User: The target is a BON domain-containing protein from the Rhizobium/Agrobacterium group.

Target sequence: MLGFPAFTGHDEPGRQGHSDAATRASVESALHAAADIEAGEITVSISGSYVILEGFVRRRADVERAIEIAEGVVGRGYVRGRLLRR

Starting nanobody, numbered sequentially: QVQLQESGGGLVQAGGSLRLSCAASGTISGISTAGWYRQAPGKEREFVATITSRGRTSYADSVKGRFTISRDNAKNTVYLQMNSLKPEDTAVYYCAVIDVNTEYTVGDNPYWGQGTQVTVSS

This is the structural model for those sequences.
Amino acid sequence: MLGFPAFTGHDEPGRQGHSDAATRASVESALHAAADIEAGEITVSISGSYVILEGFVRRRADVERAIEIAEGVVGRGYVRGRLLRR
Amino acid sequence: QVQLQESGGGLVQAGGSLRLSCAASGTISGISTAGWYRQAPGKEREFVATITSRGRTSYADSVKGRFTISRDNAKNTVYLQMNSLKPEDTAVYYCAVIDVNTEYTVGDNPYWGQGTQVTVSS
């Protein structure tokens, strides 16, 4: 019998809309929980398969740290930093 | 490949106003985060204002309440309205722009304008 219920619904390529909101919220939470950066000037959005960090940080090390935190949530190579700094 | 054209600088009396424009052209897909910086002779470049693609703004304390950053996405242009100008605002003002399609390079690698001089006389 094949008619086993395939659970492939979650594999659908077109479901990014739902996972995008959850992904954005997870990255926002991770950034705000980090005590070593001030994340209040960072805006998180999703573009295709990438998480986009926009806005302003005070130091160059904060750019790198914000990207590292976000990569911890979504995986290496899936974050793009669009951050200006002091 | 990306060209930033700054304009609107000049000489103005203290208390006056100027509006700076930064128009992006060339191979830019759109403006993500943009900002204005300034540098007076003999001083380090300092942050003035930023704006995100969704319009969220941030300002240096020295300009809050007097300067307003804004953007027109249809024109790929960023503005800085400068009111209540003081002699201390005298500097070369630089636009910094990040392309929405910045590749895998991580960090704060913006395109920079050539600068426009603002001189505020007492």

Advisor: The structures and changes in binding described here all come from computation, not measurement.

User: The first step is T52K+Y104F. The binder's Thr52, in CDR2, rests against target Glu54, and its Tyr104, in CDR3, grazes target Arg80. Is predicted binding gained or reduced?

Advisor: Reduced, so the starting design remains the parent. Lys52 hydrogen-bonds to target Thr43 and the Glu41 backbone, while Phe104 grazes target Gly81. Binder Arg56 loses its bond to the target's Gly40 backbone. The new bonds may not repay the cost of confining a charged lysine, but the edits are not separated.

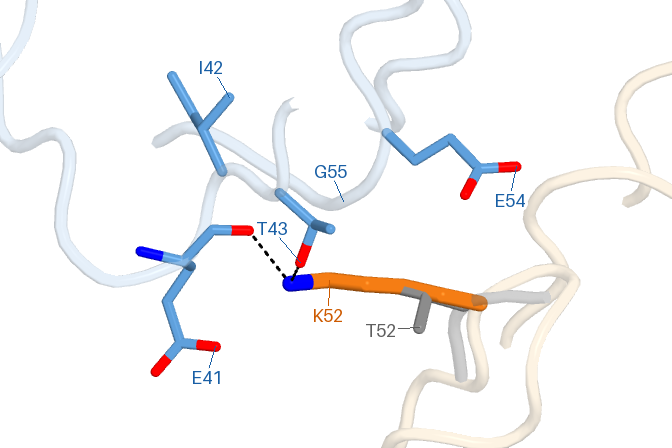
T52K near target Glu41, Ile42, Thr43, Glu54 and Gly55, with the old side chain gray, the new one orange and target residues blue. Throughout, dashed lines are the polar contacts of just the one model drawn; some don't hold up in repeat predictions, and the text doesn't count them.

User: Would Y104W, replacing that same peripheral tyrosine, be expected to outcompete the parent?

Advisor: Plausibly not; they look evenly matched, and the parent stays. Trp104 only skims target Arg80, Gly81 and Arg82, so the larger ring probably buries little extra surface.

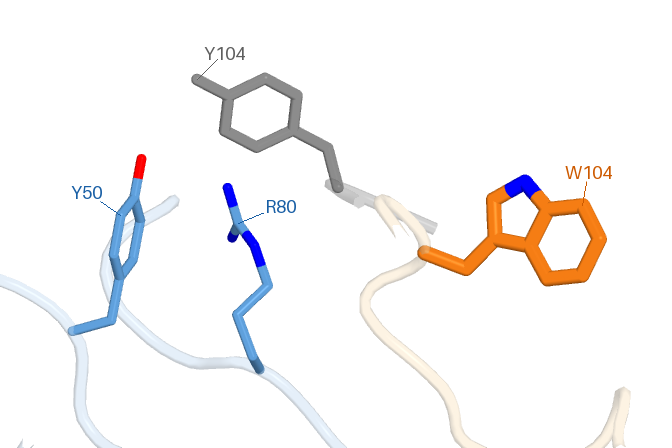
Y104W with target Tyr50 and Arg80.

User: In CDR1, Thr33 hydrogen-bonds to the backbone of target Gly55 and Arg82 and nestles against Gly55 and Leu84. Evaluate T33Q: better binder, worse binder, or equivalent?

Advisor: A far worse binder in the prediction, which no longer places the nanobody reliably. Threonine's short reach seems to suit this spot close to the target backbone, where glutamine may be too long.

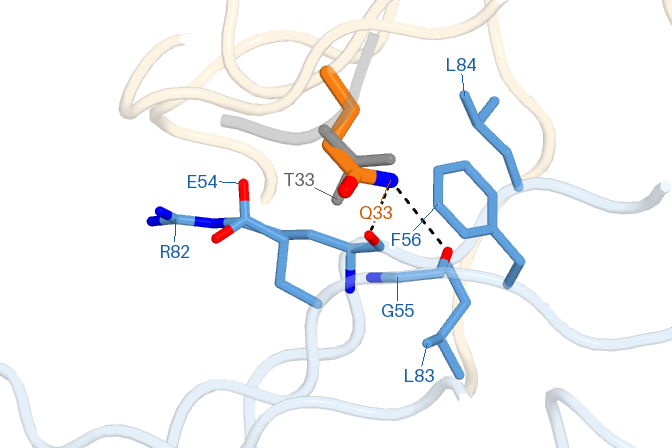
T33Q amid target Glu54, Gly55, Phe56, Arg82, Leu83 and Leu84.

User: Next door, binder Ala34 lightly touches target Leu84. Does A34L leave predicted binding unchanged?

Advisor: No, it drops sharply. Leu34 finds no lasting target contact, binder Ser32 loses its bond to target Glu54, and binder Arg54 ends up near the like-charged target Arg24. The added bulk may distort the binder or shift how it sits.

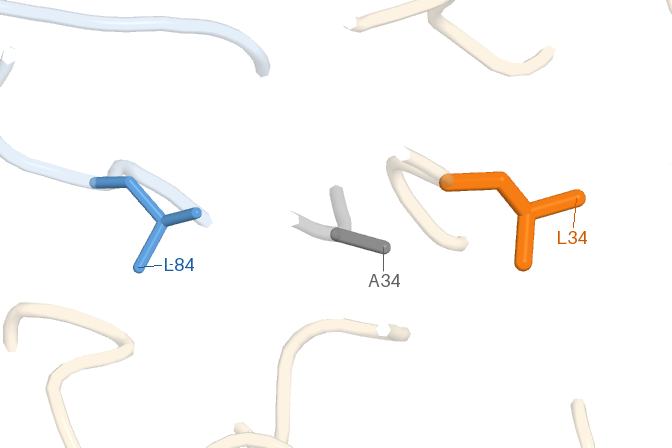
A34L beside target Leu84.

User: Ser53 in CDR2 hydrogen-bonds to target Glu54, and Ala96 at the base of CDR3 brushes target Leu84. True or false: S53N+A96M is predicted to outperform the parent.

Advisor: False, it would underperform badly, with no dependable binding arrangement. Both edits enlarge small residues, so crowding is plausible, though either could be responsible.

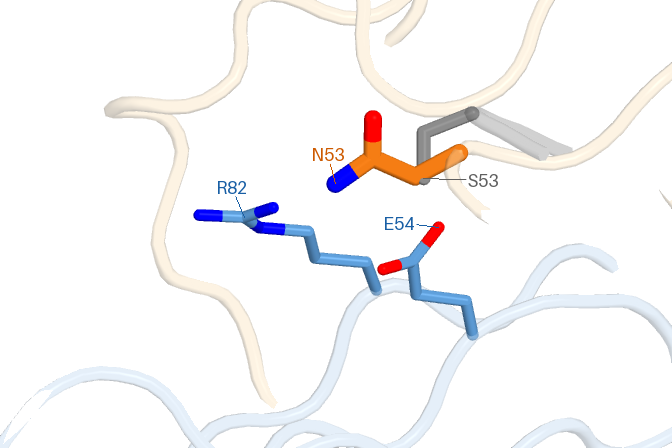
S53N with target Glu54 and Arg82.

User: T33L+R56T replaces the threonine bonded to the backbone of target Gly55 and Arg82, and the CDR2 arginine bonded to the backbone of target Gly40. Is modelled binding gained or reduced?

Advisor: Reduced. Leu33 lies against target Glu54, Gly55, Leu83 and Leu84 but has no hydroxyl to keep the bonds, and Thr56 makes no persistent contact. Hydrophobic contact probably cannot replace Thr33's polar fit, although the other edit may contribute.

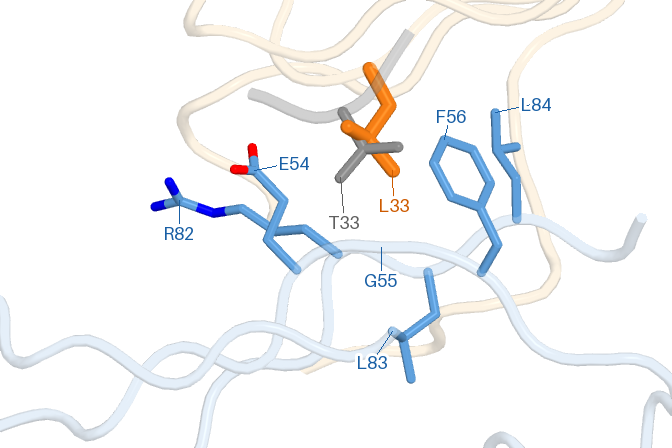
T33L among target Glu54, Gly55, Phe56, Arg82, Leu83 and Leu84.

User: Ile98 in CDR3 lies along target Arg82, Leu83 and Leu84. Would I98H be expected to outcompete the parent?

Advisor: Yes, plausibly it would, and it becomes the parent. His98 keeps those contacts and hydrogen-bonds to the target's Leu83 backbone. The backbones of binder Thr33 and Asp99 also gain bonds, to target Glu54 and Arg82 respectively. Histidine likely suits this strand because its ring can both cover the surface and satisfy a polar backbone group.

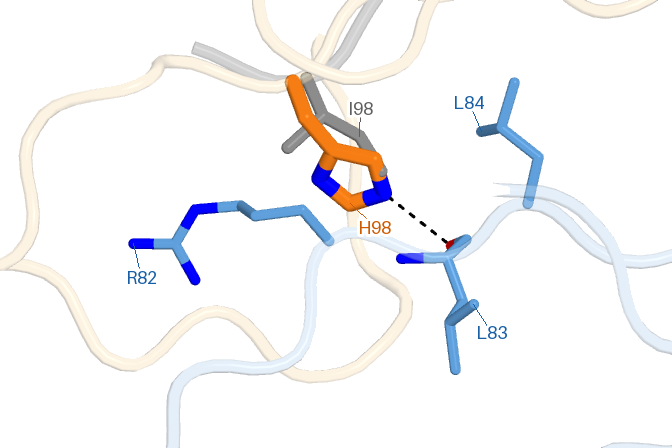
I98H against target Arg82, Leu83 and Leu84.

User: Binder Thr52 leans on target Glu54, and Gly107 in CDR3 skims target Val63, Gly81, Arg82 and Leu83. Evaluate T52I+G107D: better, worse, or equivalent?

Advisor: A better binder by prediction, and both edits pass into the new parent. Ile52 reaches target Thr43 as well as Glu54, and Asp107 bonds through its backbone to target Arg82. Binder Arg56 gains a salt bridge with target Glu41, while binder Asp108 loses one with target Arg85. Fuller nonpolar contact and a resettled CDR3 could each help.

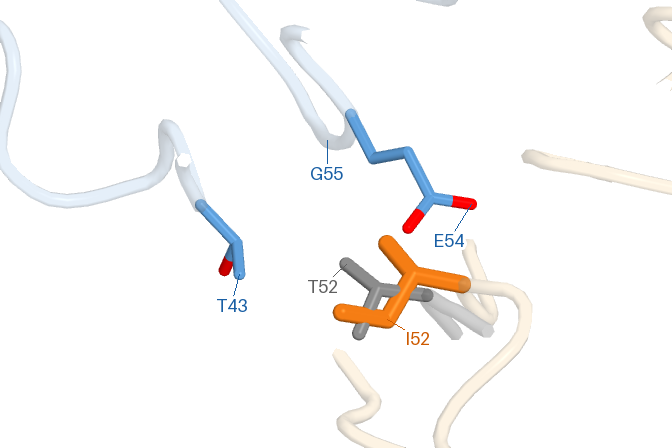
T52I beside target Thr43, Glu54 and Gly55.

User: Asn109 in CDR3 makes only glancing contact with target Arg60. Does N109F leave computed binding unchanged?

Advisor: No, it falls steeply, and the complex becomes uncertain. So slight a contact does not explain this; perhaps asparagine supports the loop's shape in a way a bulky ring cannot.

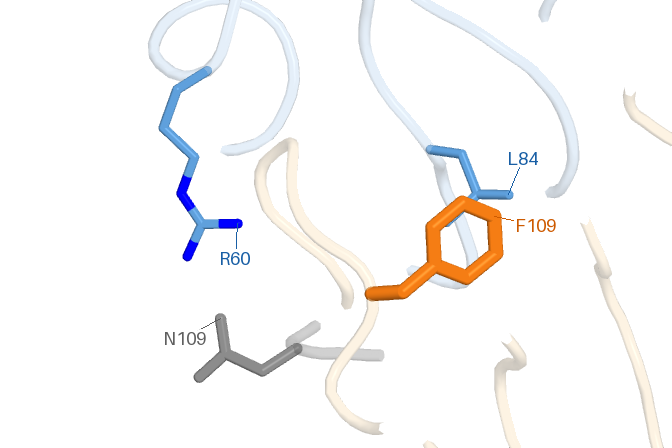
N109F near target Arg60 and Leu84, with the variant laid onto the earlier design's pose.

User: Binder Ser32 hydrogen-bonds to target Glu54 and touches Arg82, while binder Ser53 bonds to Glu54 through both side chain and backbone. True or false: S32E+S53N is predicted to beat the parent.

Advisor: False, it would fall far behind. Glu32 forms a salt bridge with target Arg82 but sits near the negative Glu54, and Asn53 keeps only the backbone bond. Trading hydroxyl bonds for charge repulsion likely outweighs the bridge, though the blame cannot be divided.

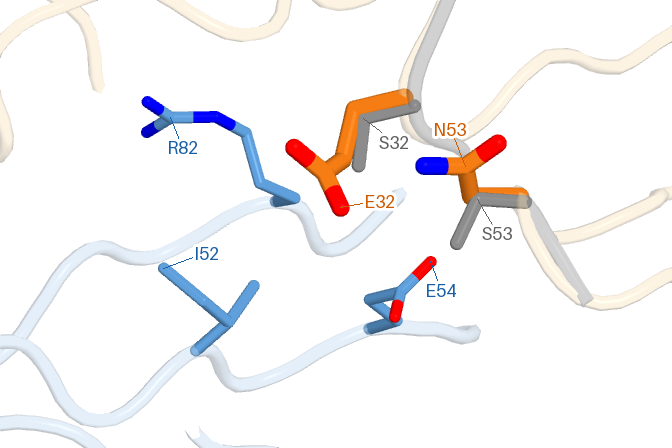
S32E+S53N with target Ile52, Glu54 and Arg82.

User: I52T+H98I restores two starting residues. Binder Ile52 contacts target Thr43 and Glu54, and His98 lines target Arg82 to Leu84, bonding to the Leu83 backbone. Is predicted binding gained or reduced?

Advisor: Greatly reduced, so Ile52 and His98 stay. Thr52 no longer reaches target Thr43, and Ile98 keeps the packing without the hydrogen bond. The salt bridge from binder Arg56 to target Glu41 goes too. Asp107 is still present, so it apparently cannot sustain the gains alone.

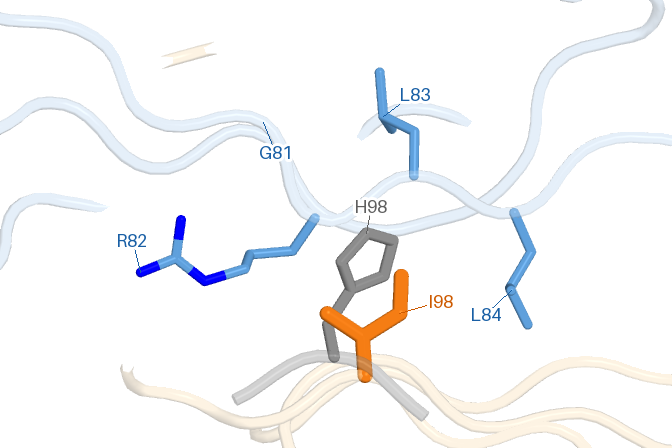
H98I along target Gly81, Arg82, Leu83 and Leu84.

User: Binder Thr33 still bonds to the backbone of target Gly55 and Arg82 and touches Leu84. Would T33W be expected to outcompete the parent?

Advisor: No, plausibly it would lose by a wide margin, and no convincing complex emerges. Together with the glutamine and leucine variants, this suggests a tight site that needs a small hydroxyl-bearing side chain.

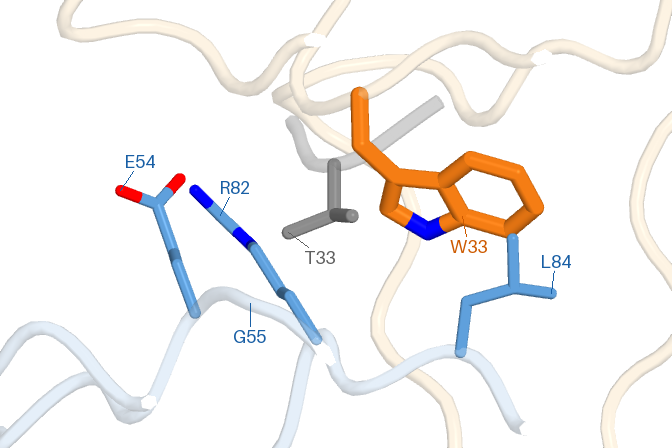
T33W with target Glu54, Gly55, Arg82 and Leu84.

User: Thr50 in CDR2 touches target Phe56 and Leu84. Thr102 in CDR3 sits against target Tyr50 and Arg80, with a backbone bond to the latter. Evaluate T50L+T102Q: better, worse, or equivalent?

Advisor: A worse binder, as modelled. Leu50 keeps only target Phe56, and Gln102 gives up its packing, its backbone bonding to target Arg82 instead. Binder Tyr37 and Ala96 also lose touch with target Leu84. Looser packing at either site could account for the decline.

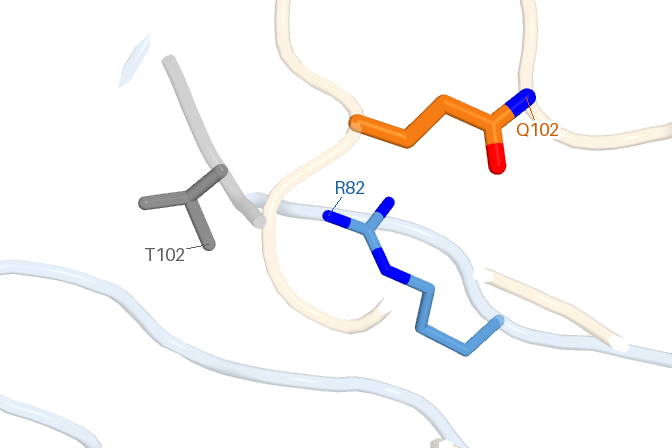
T102Q near target Arg82, with the old binder laid onto the new pose.

User: T50Y changes that same binder threonine beside target Phe56 and Leu84. Does it leave predicted binding unchanged?

Advisor: No, binding goes up, making this the parent. The binder's Tyr50 leaves target Leu84 but spreads over Glu41, Gly55 and Phe56 and hydrogen-bonds to Glu41, as binder Ser58 now does too. A broad ring with a polar tip seems to suit this mixed surface, offering reach and bonding that leucine lacks.

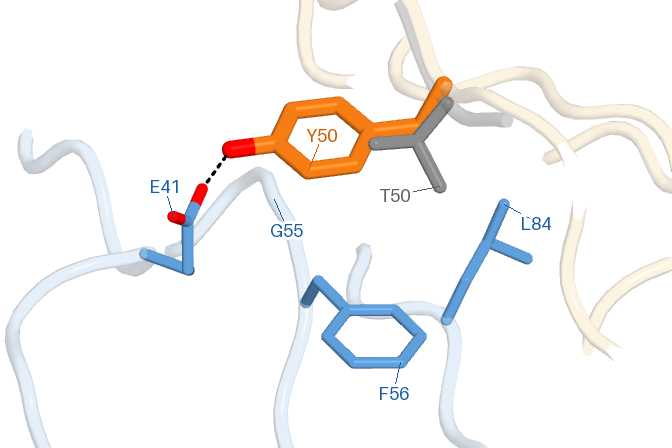
T50Y with target Glu41, Gly55, Phe56 and Leu84.

User: Pro110, late in CDR3, rests against target Leu84. True or false: P110R is expected to outperform the parent.

Advisor: False, it would underperform. Arg110 still touches target Leu84 but brings positive charge close to target Arg85, and several CDR3 contacts rearrange. Repulsion and the loss of proline's rigidity are both plausible causes.

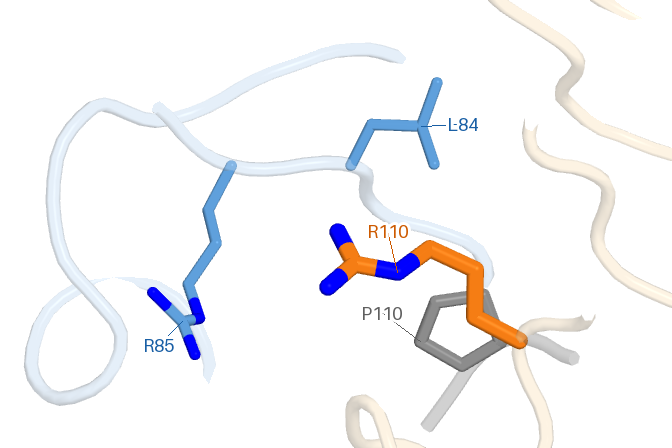
P110R beside target Leu84 and Arg85.

User: Binder Ser53 holds target Glu54 through side chain and backbone. Is computed binding gained or reduced with S53G?

Advisor: Reduced. Gly53 keeps only the backbone bond, and binder Thr33 loses its own backbone bond to target Glu54. This single edit suggests that the serine hydroxyl matters, in keeping with both asparagine variants, though glycine may also loosen the loop.

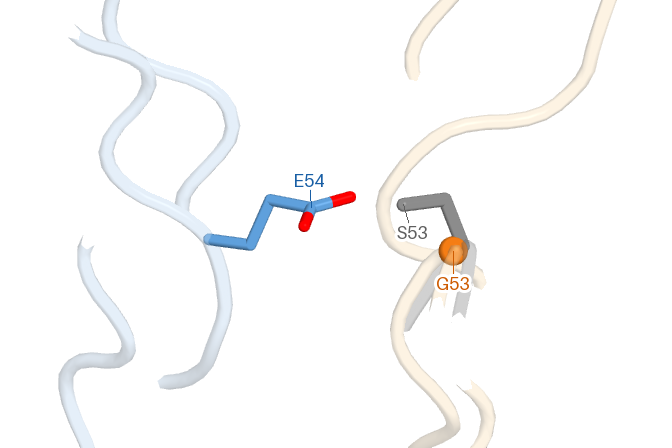
S53G with target Glu54.

User: In the current parent, binder Arg56 only brushes target Gly40 and Thr43. Would R56Y be expected to outcompete it?

Advisor: Plausibly not; they look about level, and Arg56 is kept. Tyr56 merely grazes target Glu41. With neither side chain firmly engaged, there is probably little to gain or lose.

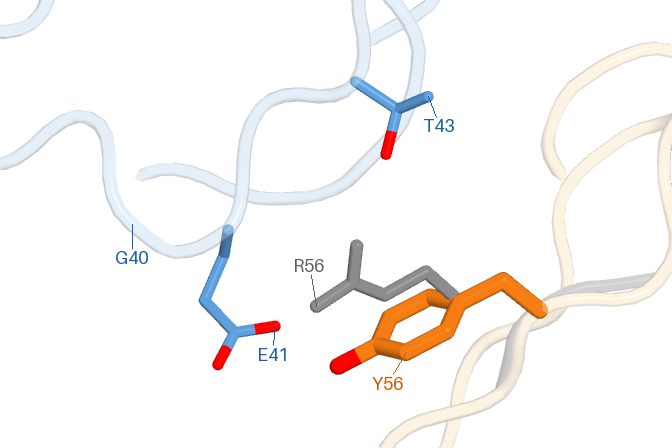
R56Y near target Gly40, Glu41 and Thr43.

User: Which design is best overall?

Advisor: The one carrying T50Y+T52I+I98H+G107D, which is predicted to bind far better than the start and has a confidently modelled interface.

Final sequence: QVQLQESGGGLVQAGGSLRLSCAASGTISGISTAGWYRQAPGKEREFVAYIISRGRTSYADSVKGRFTISRDNAKNTVYLQMNSLKPEDTAVYYCAVHDVNTEYTVDDNPYWGQGTQVTVSS

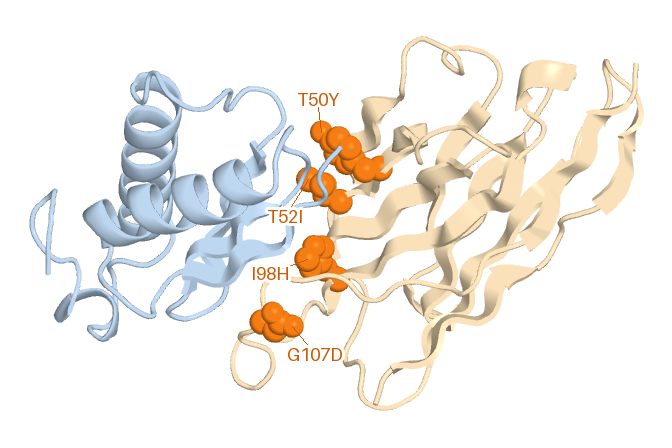
The whole final complex, with the target pale blue, the binder pale orange and side chains that differ from the start as orange spheres.

User: What does this target want from a binder?

Advisor: The predictions favor close packing combined with hydrogen bonds around two target stretches, Glu54 to Phe56 and Arg80 to Leu84.

At the first, they favor small hydroxyl-bearing binder residues: Ser32 and Ser53 for target Glu54, and Thr33 bridging the backbone of both stretches. A tyrosine at binder position 50 covers target Gly55 and Phe56 and bonds to Glu41. Nonpolar Ile52 reaches target Thr43, though its benefit is never isolated from other edits.

At the second, they favor histidine at binder position 98, which both packs and bonds, and proline at 110 against target Leu84. CDR3 backbone groups, including that of Asp107, engage target Arg82, while binder Asp108 and Asn109 meet target Arg60. Binder positions 56 and 104 tolerate the aromatic swaps tried singly, without predicted gain.

The predictions disfavor larger residues at binder positions 33, 34 and 109, losing the hydroxyl at 53, and probably placing negative charge beside target Glu54 or positive charge beside target Arg85.